Shaping a nanobody against uroporphyrin-III C-methyltransferase

Our target is a bacterial protein annotated as uroporphyrin-III C-methyltransferase, possibly just one domain of it.

Target sequence: MNEIKIKRIYEQTVLSDGYRILVDRIWPRGLTKEKAKIYSWKKEIAPSTELRCWFGHNSERFPEFVEKYEEELRVNRESYLFKDECEELLLLDNITFVFAAKSLNENNAAVLKRWVFRNINNILL

Starting nanobody: QLQLVESGGGLVQAGGSMRLSCAASRNYNSNWVGWHRQAPGKQRELVAKIILGTPDYADSVKGRFTISRDNTKNTVYLQMNSLKVEDTAVYYCAARDDDTGKAYWGQGTQVTVSS

The predicted pose of the binder on its target:
């Protein structure tokens, strides 16, 4: 069964990554699209600039960041188009949300993966 | 609408070779084309793909199978060598049309490998 994964964009690309989707608002330093093997860049669903700056990768703020980012996703039409796209892609291959943050579990990609997973399953039969 | 039609399946003895073809009904832009297979009683599995121009293979077929694409014929191929009985399955080609974002699947072609 195909799955959604998250991975720092600076880690070595493996073909089992499947569709590599950049989910940050800002393009990561030191990488070209060709080297990063990015299938698409979805900056329109990344955390707002205000939220990203407020969070500042501060672990103590992560629980509130989750709530705020999920609210941004809930009210953004592009989020639901993205979820629909993910459903189509998962029929073919894995998806890997790539991100630049140093924390492997307290980042926007982790929140987005959780949100997409819940919204795909909420369309259950 | 994009249609994908597989051909080339059939009966083959173990150790033999077979080439599957997947013809598309029109030109399309795609950064993902591939082959899945489904053996009786098993889940469908990805066998081979070309993503962003790079081939990749399931471990079970590496070194034996080769995926290729001829854009002038709108056709994707799967060359299967050194076939084993466990390669017996219905093989489905699939592609994403990047212009529409839709995934398309062929009807499947049976490959039966006899000992």
């Amino acid at each position: 069964m195909n799955e959604i994964k998250i991975k720092r964009i600076y880690e070595q690309t493996v073909l089992s990554d499947g569709y590599r989707i950049l989910v940050d608002r800002i393009w990561p330093r030191g990488l070209t699209k060709e080297k990063a093997k990015i299938y698409s860049w979805k900056k329109e669903i990344a955390p707002s600039t205000e939220l990203r700056c407020w969070f500042g990768h501060n672990s103590e703020r992560f629980p509130e960041f989750v709530e705020k980012y999920e609210e941004e996703l809930r009210v953004n039409r592009e989020s639901y188009l993205f979820k629909d796209e993910c459903e189509e892609l998962l029929l073919l291959d894995n998806i890997t949300f790539v991100f630049a943050a140093k924390s492997l579990n307290e980042n926007n990609a982790a929140v987005l993966k959780r949100w997409v997973f819940r919204n795909i399953n909420n369309i259950l039969l | 609408q994009l249609q994908l039609v597989e051909s080339g399946g059939g009966l083959v003895q173990a150790g033999g070779s077979m080439r599957l073809s997947c013809a598309a009904s029109r030109n399309y832009n795609s950064n993902w084309v591939g082959w899945h297979r489904q053996a009786p009683g098993k889940q469908r599995e990805l066998v081979a793909k070309i993503i962003l121009g790079t081939p990749d293979y399931a471990d079970s077929v590496k070194g034996r199978f080769t995926i290729s694409r001829d854009n002038t014929k709108n056709t994707v191929y799967l060359q299967m060598n050194s076939l084993k009985v466990e390669d017996t399955a219905v093989y489905y080609c699939a592609a994403r049309d990047d212009d529409t974002g839709k995934a398309y699947w062929g009807q499947g072609t049976q490959v039966t490998v006899s000992s």

The site on the target combines helical leucines (Leu15, Leu89, Leu91, Leu92) with Tyr19, Tyr39 and the charged Lys37, Glu85, Glu88 and Asp93. Numbering runs sequentially along each chain, without an antibody scheme, and every swap is in the nanobody. All structures and binding outcomes here are computer predictions, and none is measured.

1. We begin with A94F and G101K, where framework Ala94 grazes the target's Leu92 and CDR3 Gly101 grazes its Glu88. How does predicted affinity change? It falls sharply, and the variant cannot be placed reliably on the target. Larger side chains may crowd these spots, but we cannot tell which swap is responsible. The starting design remains the current lead.

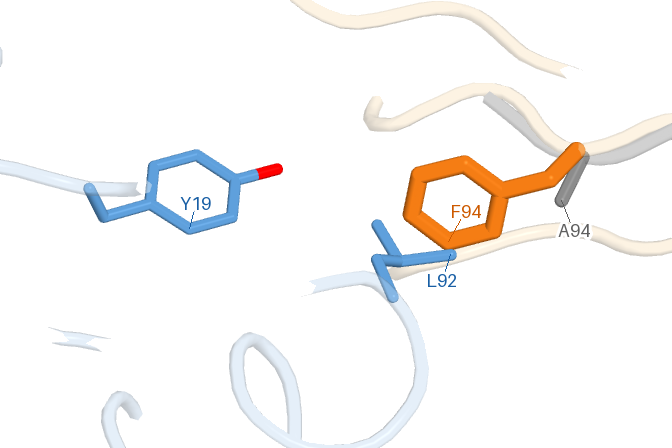
A94F, overlaid on the earlier pose, with the old side chain gray, the new one orange, and target Tyr19 and Leu92 blue. Throughout, dashed lines are the polar contacts of just the one model drawn; only those that persist from model to model count as bonds in the text.

2. Leu52 in CDR2 rests against the target's Lys37 and Tyr39. Does L52Y diminish predicted binding? Yes, greatly. The tyrosine touches Tyr39 and hydrogen-bonds to its backbone, but loses Lys37, while the binder's Asp98 loses its own bond to Tyr39. The larger ring may disturb more than it adds.

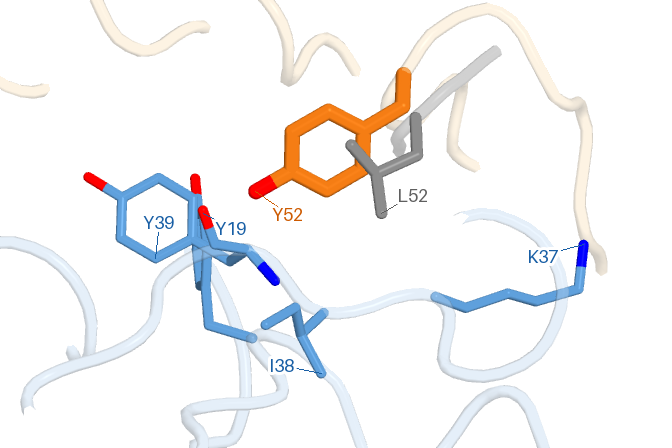
L52Y beside target Tyr19, Lys37, Ile38 and Tyr39.

3. Asp98 in CDR3 hydrogen-bonds to the target's Tyr39. Where does D98V stand against the current lead in predicted binding? Far behind. Valine finds no lasting contact, and the binder's Trp105 slips off target Leu91. The likely cost is the hydrogen bond, which a hydrocarbon side chain cannot make.

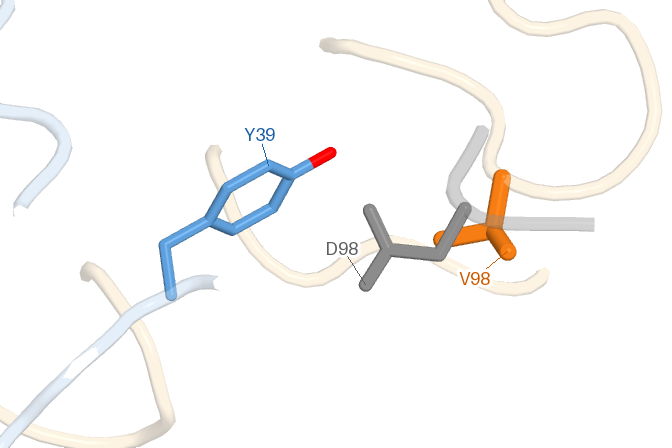
D98V with target Tyr39.

4. Lys49 in CDR2 lies against the target's Asp93, forms a salt bridge with it, and hydrogen-bonds to the backbone of target Leu15. Is predicted binding lower or higher after K49R? Higher. Arginine keeps both polar links and leans on Leu15. Elsewhere, binder Leu46 reaches Leu15, Arg96 reaches target Leu92, and Lys102 pairs with target Glu88, while binder His36, Ile51 and Thr54 lose some packing. Arginine's longer reach and broad charged tip may let the interface settle better. K49R is carried forward.

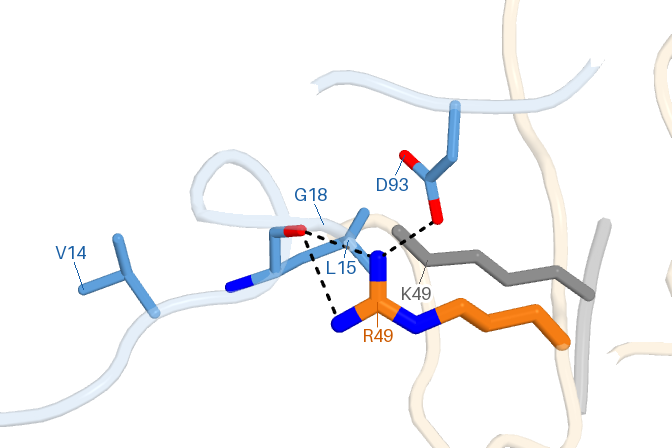
K49R among target Val14, Leu15, Gly18 and Asp93.

5. Asn31 in CDR1 only brushes the target's Tyr39, while Ile51 in CDR2 now sits against its Tyr19 and Tyr39. What do N31D and I51L together do to predicted affinity? It rises. Asp31 settles against Tyr39, and Leu51 keeps only Tyr19. The pair may share out the tyrosine surface better, though neither swap can be credited alone. Both join the current lead.

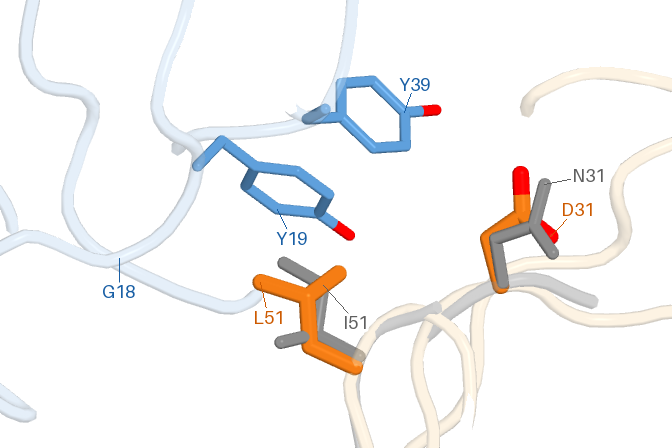
N31D and I51L near target Gly18, Tyr19 and Tyr39.

6. Arg49 holds the target's Leu15 and Asp93, while Arg96 in CDR3 hydrogen-bonds to its Tyr39 and lies along its Leu89 and Leu92. Is modelled binding diminished by R49K with R96H? Yes, it is. Lys49 keeps the polar links, but neither it nor binder Leu46 rests on Leu15. His96 keeps the leucines and loses Tyr39. Undoing the earlier arginine gain plausibly contributes, so histidine's share is uncertain.

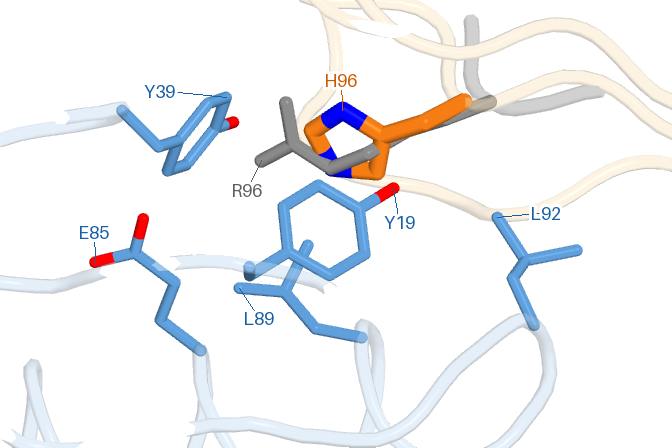
R96H with target Tyr19, Tyr39, Glu85, Leu89 and Leu92.

7. Trp32 in CDR1 covers the target's Tyr19, Leu92 and Asp93 and hydrogen-bonds to Asp93, whereas Tyr57 in CDR2 hardly reaches target Leu15. Where do W32F and Y57I leave predicted binding? Far behind the current lead. Phe32 touches the same residues without the hydrogen bond, and Ile57 stays marginal. Losing the indole NH is a plausible cause, but Y57I may also matter.

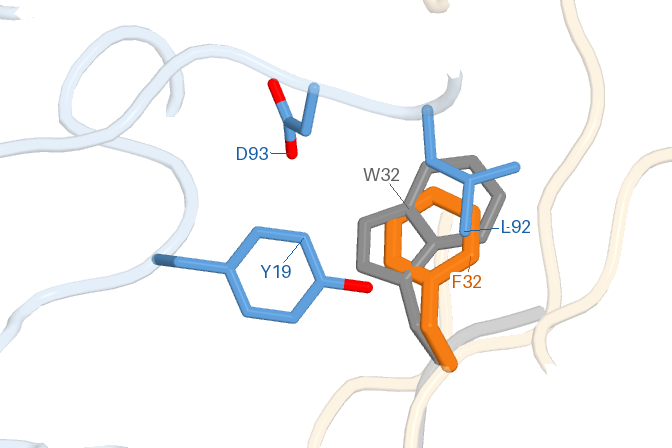
W32F against target Tyr19, Leu92 and Asp93.

8. Return to Arg96, which spans the target's Tyr39, Leu89 and Leu92. Is binding expected to be lower or higher after R96Y? Lower. Tyrosine keeps the leucines and adds target Glu88, but makes no bond to Tyr39. A rigid ring may suit this spot less well than a flexible chain.

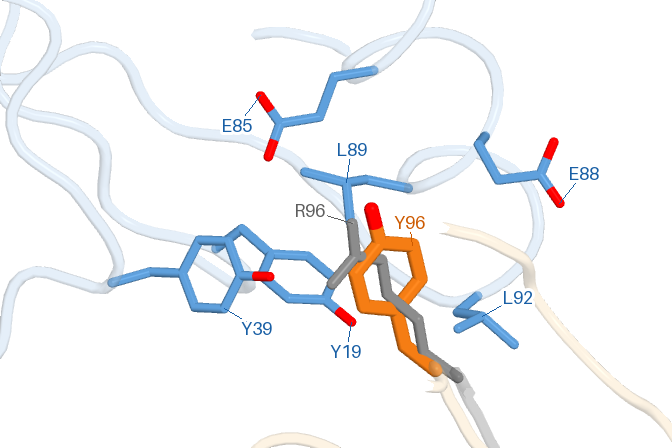
R96Y near target Tyr39, Glu88, Leu89 and Leu92.

9. Lys102 in CDR3 lies against the target's Glu88. How does predicted affinity respond to K102R? It holds about steady. Arginine makes the same contact, suggesting that either long, positive side chain serves beside this acid. The current lead keeps lysine.

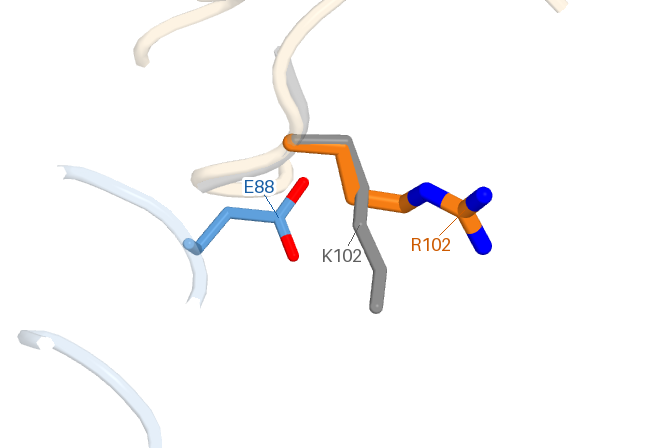
K102R beside target Glu88.

10. In CDR1, Tyr28 has no consistent contact with the target, and Asp31 rests on target Tyr39. Do Y28F and D31Y diminish predicted binding? Yes, severely, and no dependable bound arrangement emerges. A ring at 31 might crowd Tyr39, or the hydroxyl at 28 might support the loop; this trial cannot separate the two.

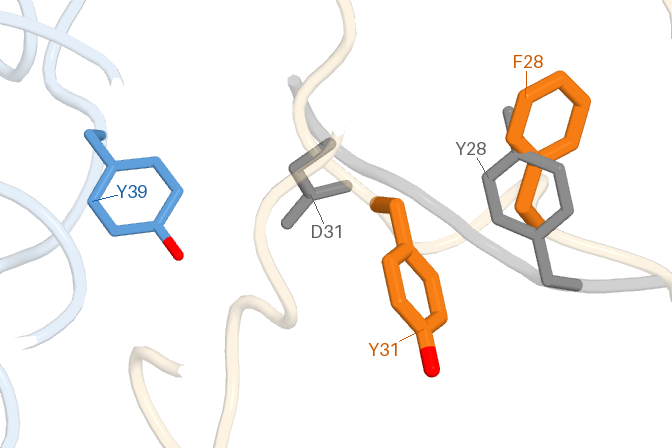
Y28F and D31Y, overlaid on the earlier pose, with target Tyr39.

11. Ala103 in CDR3 nestles against the target's Leu91 and Leu92, with a backbone hydrogen bond to target Glu88. Where does A103M stand in predicted binding? Far behind the current lead. Its placement is too uncertain to read contacts from, but a space that suits a methyl group probably cannot hold methionine.

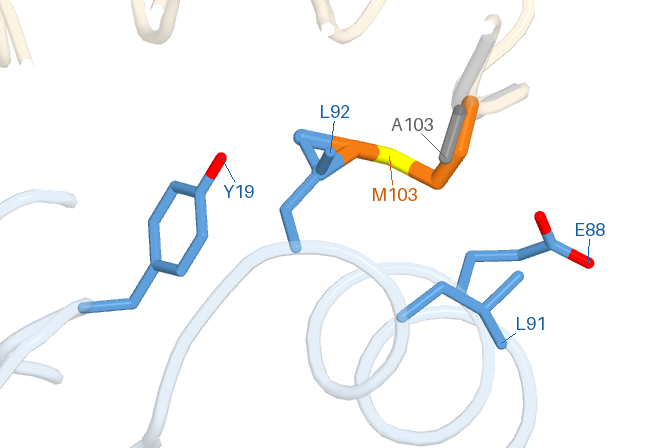
A103M with target Tyr19, Glu88, Leu91 and Leu92.

12. Leu52 at this point touches the target's Tyr39. Is computed binding lower or higher after L52I? Lower. Isoleucine still touches Tyr39, so the contacts do not explain the loss. Perhaps this position is sensitive to side-chain shape, as the tyrosine trial also suggests.

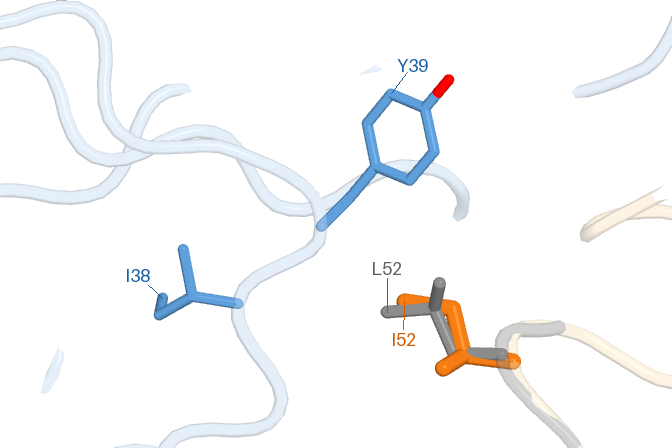
L52I beside target Ile38 and Tyr39.

13. Arg96 offers a hydrogen bond to the target's Tyr39 and a hydrocarbon stem beside its Leu89 and Leu92. What happens to predicted affinity with R96L? It is essentially unchanged. Leucine keeps the nonpolar contacts without the bond. Binder His36 gains packing with target Leu92, and Ala103 with target Glu88, while Asp31 leaves Tyr39. Fitting against the leucines therefore seems to matter more than charge here. The current lead retains Arg96.

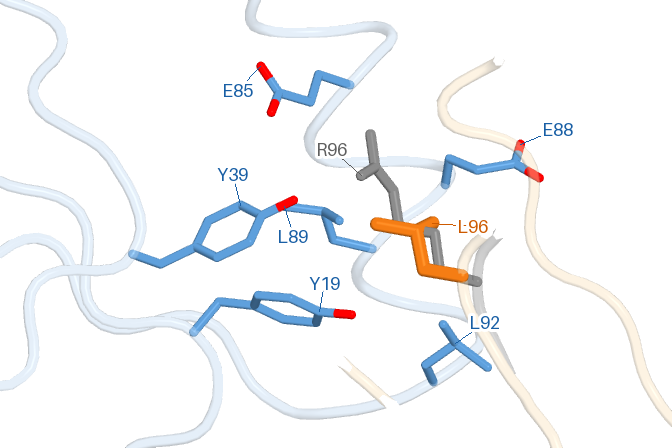
R96L near target Tyr39, Glu88, Leu89 and Leu92.

14. Consider Trp32 again, spread over the target's Tyr19, Leu92 and Asp93. Does W32M alone diminish predicted binding? Yes, by a wide margin. Methionine retains only Tyr19. Binder His36 and Arg49 lose their hydrogen bonds to the target's backbone, although Asp56 gains a salt bridge to target Lys37. The broad indole probably both grips this patch and positions its neighbours.

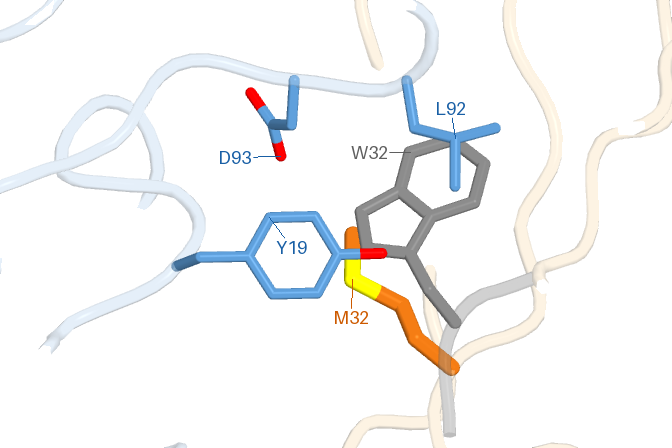
W32M with target Tyr19, Leu92 and Asp93.

15. Leu51 contacts the target's Tyr19. Where does L51Y stand against the current lead in predicted binding? Ahead. Tyrosine keeps Tyr19, extends to target Lys37 and Tyr39, and hydrogen-bonds to the target's backbone at Arg20, Lys37 and Tyr39. Binder Leu52 and Thr54 also engage Lys37, though Arg49 loses its bond to Leu15. The ring seems to fill available space while delivering a hydroxyl to backbone groups that leucine cannot satisfy. L51Y is carried forward.

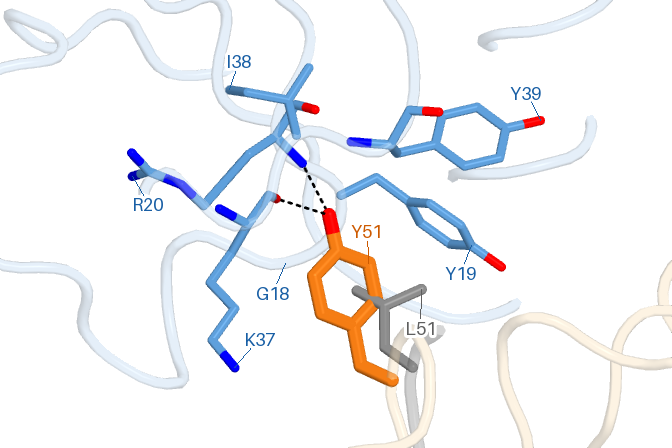
L51Y among target Tyr19, Arg20, Lys37 and Tyr39.

16. Ala103 still sits against the target's Leu91 and Leu92, with its backbone bond to Glu88. Is predicted binding lower or higher after A103L? Much lower, with no trustworthy placement on the target. As with methionine, extra bulk is the likely trouble, even though the neighbouring leucines are hydrophobic.

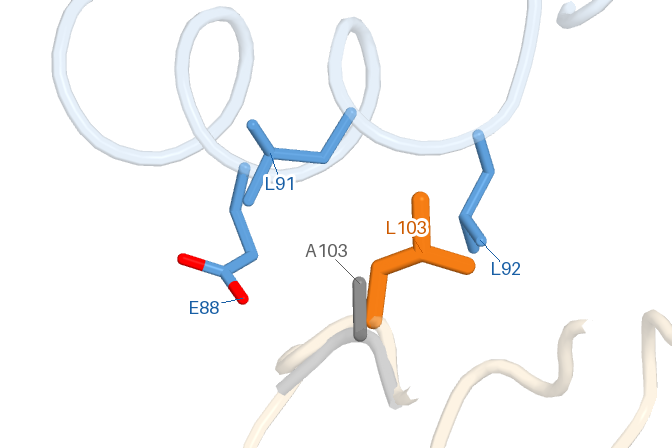
A103L, overlaid on the earlier pose, with target Glu88, Leu91 and Leu92.

17. Arg96 continues to link the target's Tyr39, Leu89 and Leu92. How does R96I change predicted affinity? It falls steeply, and the model finds no convincing complex. Since leucine is tolerated, isoleucine's branching next to the backbone may be the problem, though the two swaps are made in different leads.

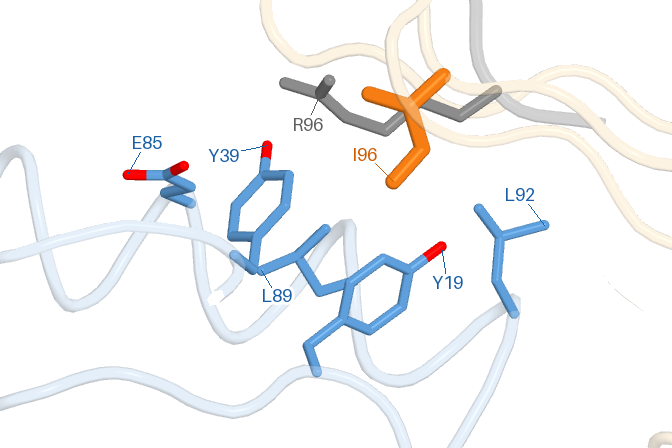
R96I with target Tyr19, Tyr39, Glu85, Leu89 and Leu92.

The best design overall comes from trial 15. It carries N31D, K49R and I51Y, the last by way of leucine, and is predicted to bind far better than the start, with a confidently modelled interface.

Final nanobody: QLQLVESGGGLVQAGGSMRLSCAASRNYNSDWVGWHRQAPGKQRELVARIYLGTPDYADSVKGRFTISRDNTKNTVYLQMNSLKVEDTAVYYCAARDDDTGKAYWGQGTQVTVSS

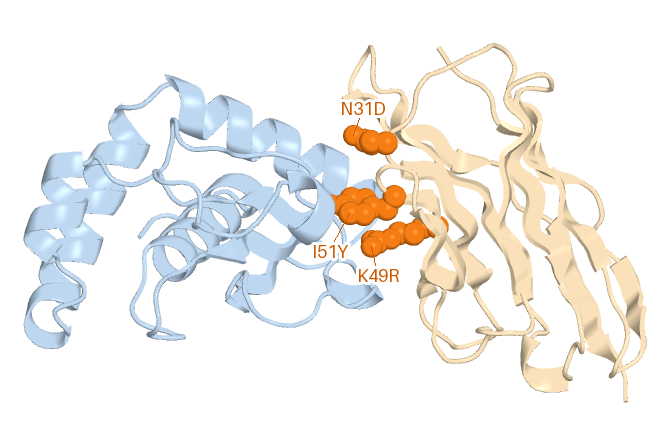
The final complex, with the target pale blue, the binder pale orange, and side chains that differ from the start as orange spheres.

So what does this target want? The predictions favor aromatic side chains that can also hydrogen-bond: binder Trp32 over the target's Tyr19, Leu92 and Asp93, and binder Tyr51 reaching its backbone at Arg20, Lys37 and Tyr39. They prefer arginine to lysine at binder position 49, between target Leu15 and Asp93, and leucine at 52. Binder Asp31 meets the target's Tyr19 and Tyr39, though its benefit is never isolated.

Along the target's Leu89, Leu91 and Leu92, the predictions favor arginine or leucine at binder position 96 and a small alanine at 103, with framework His36 and Trp105 bonding to the target's backbone. Either lysine or arginine serves at 102.

They disfavor bulk at binder position 103, methionine at 32, and tyrosine or isoleucine at 52 or 96. Valine in place of Asp98 also fares badly, at least in the starting design, where the aspartate bonds to target Tyr39. Throughout, added size is favored only where there appears to be room for it and a partner for its polar groups.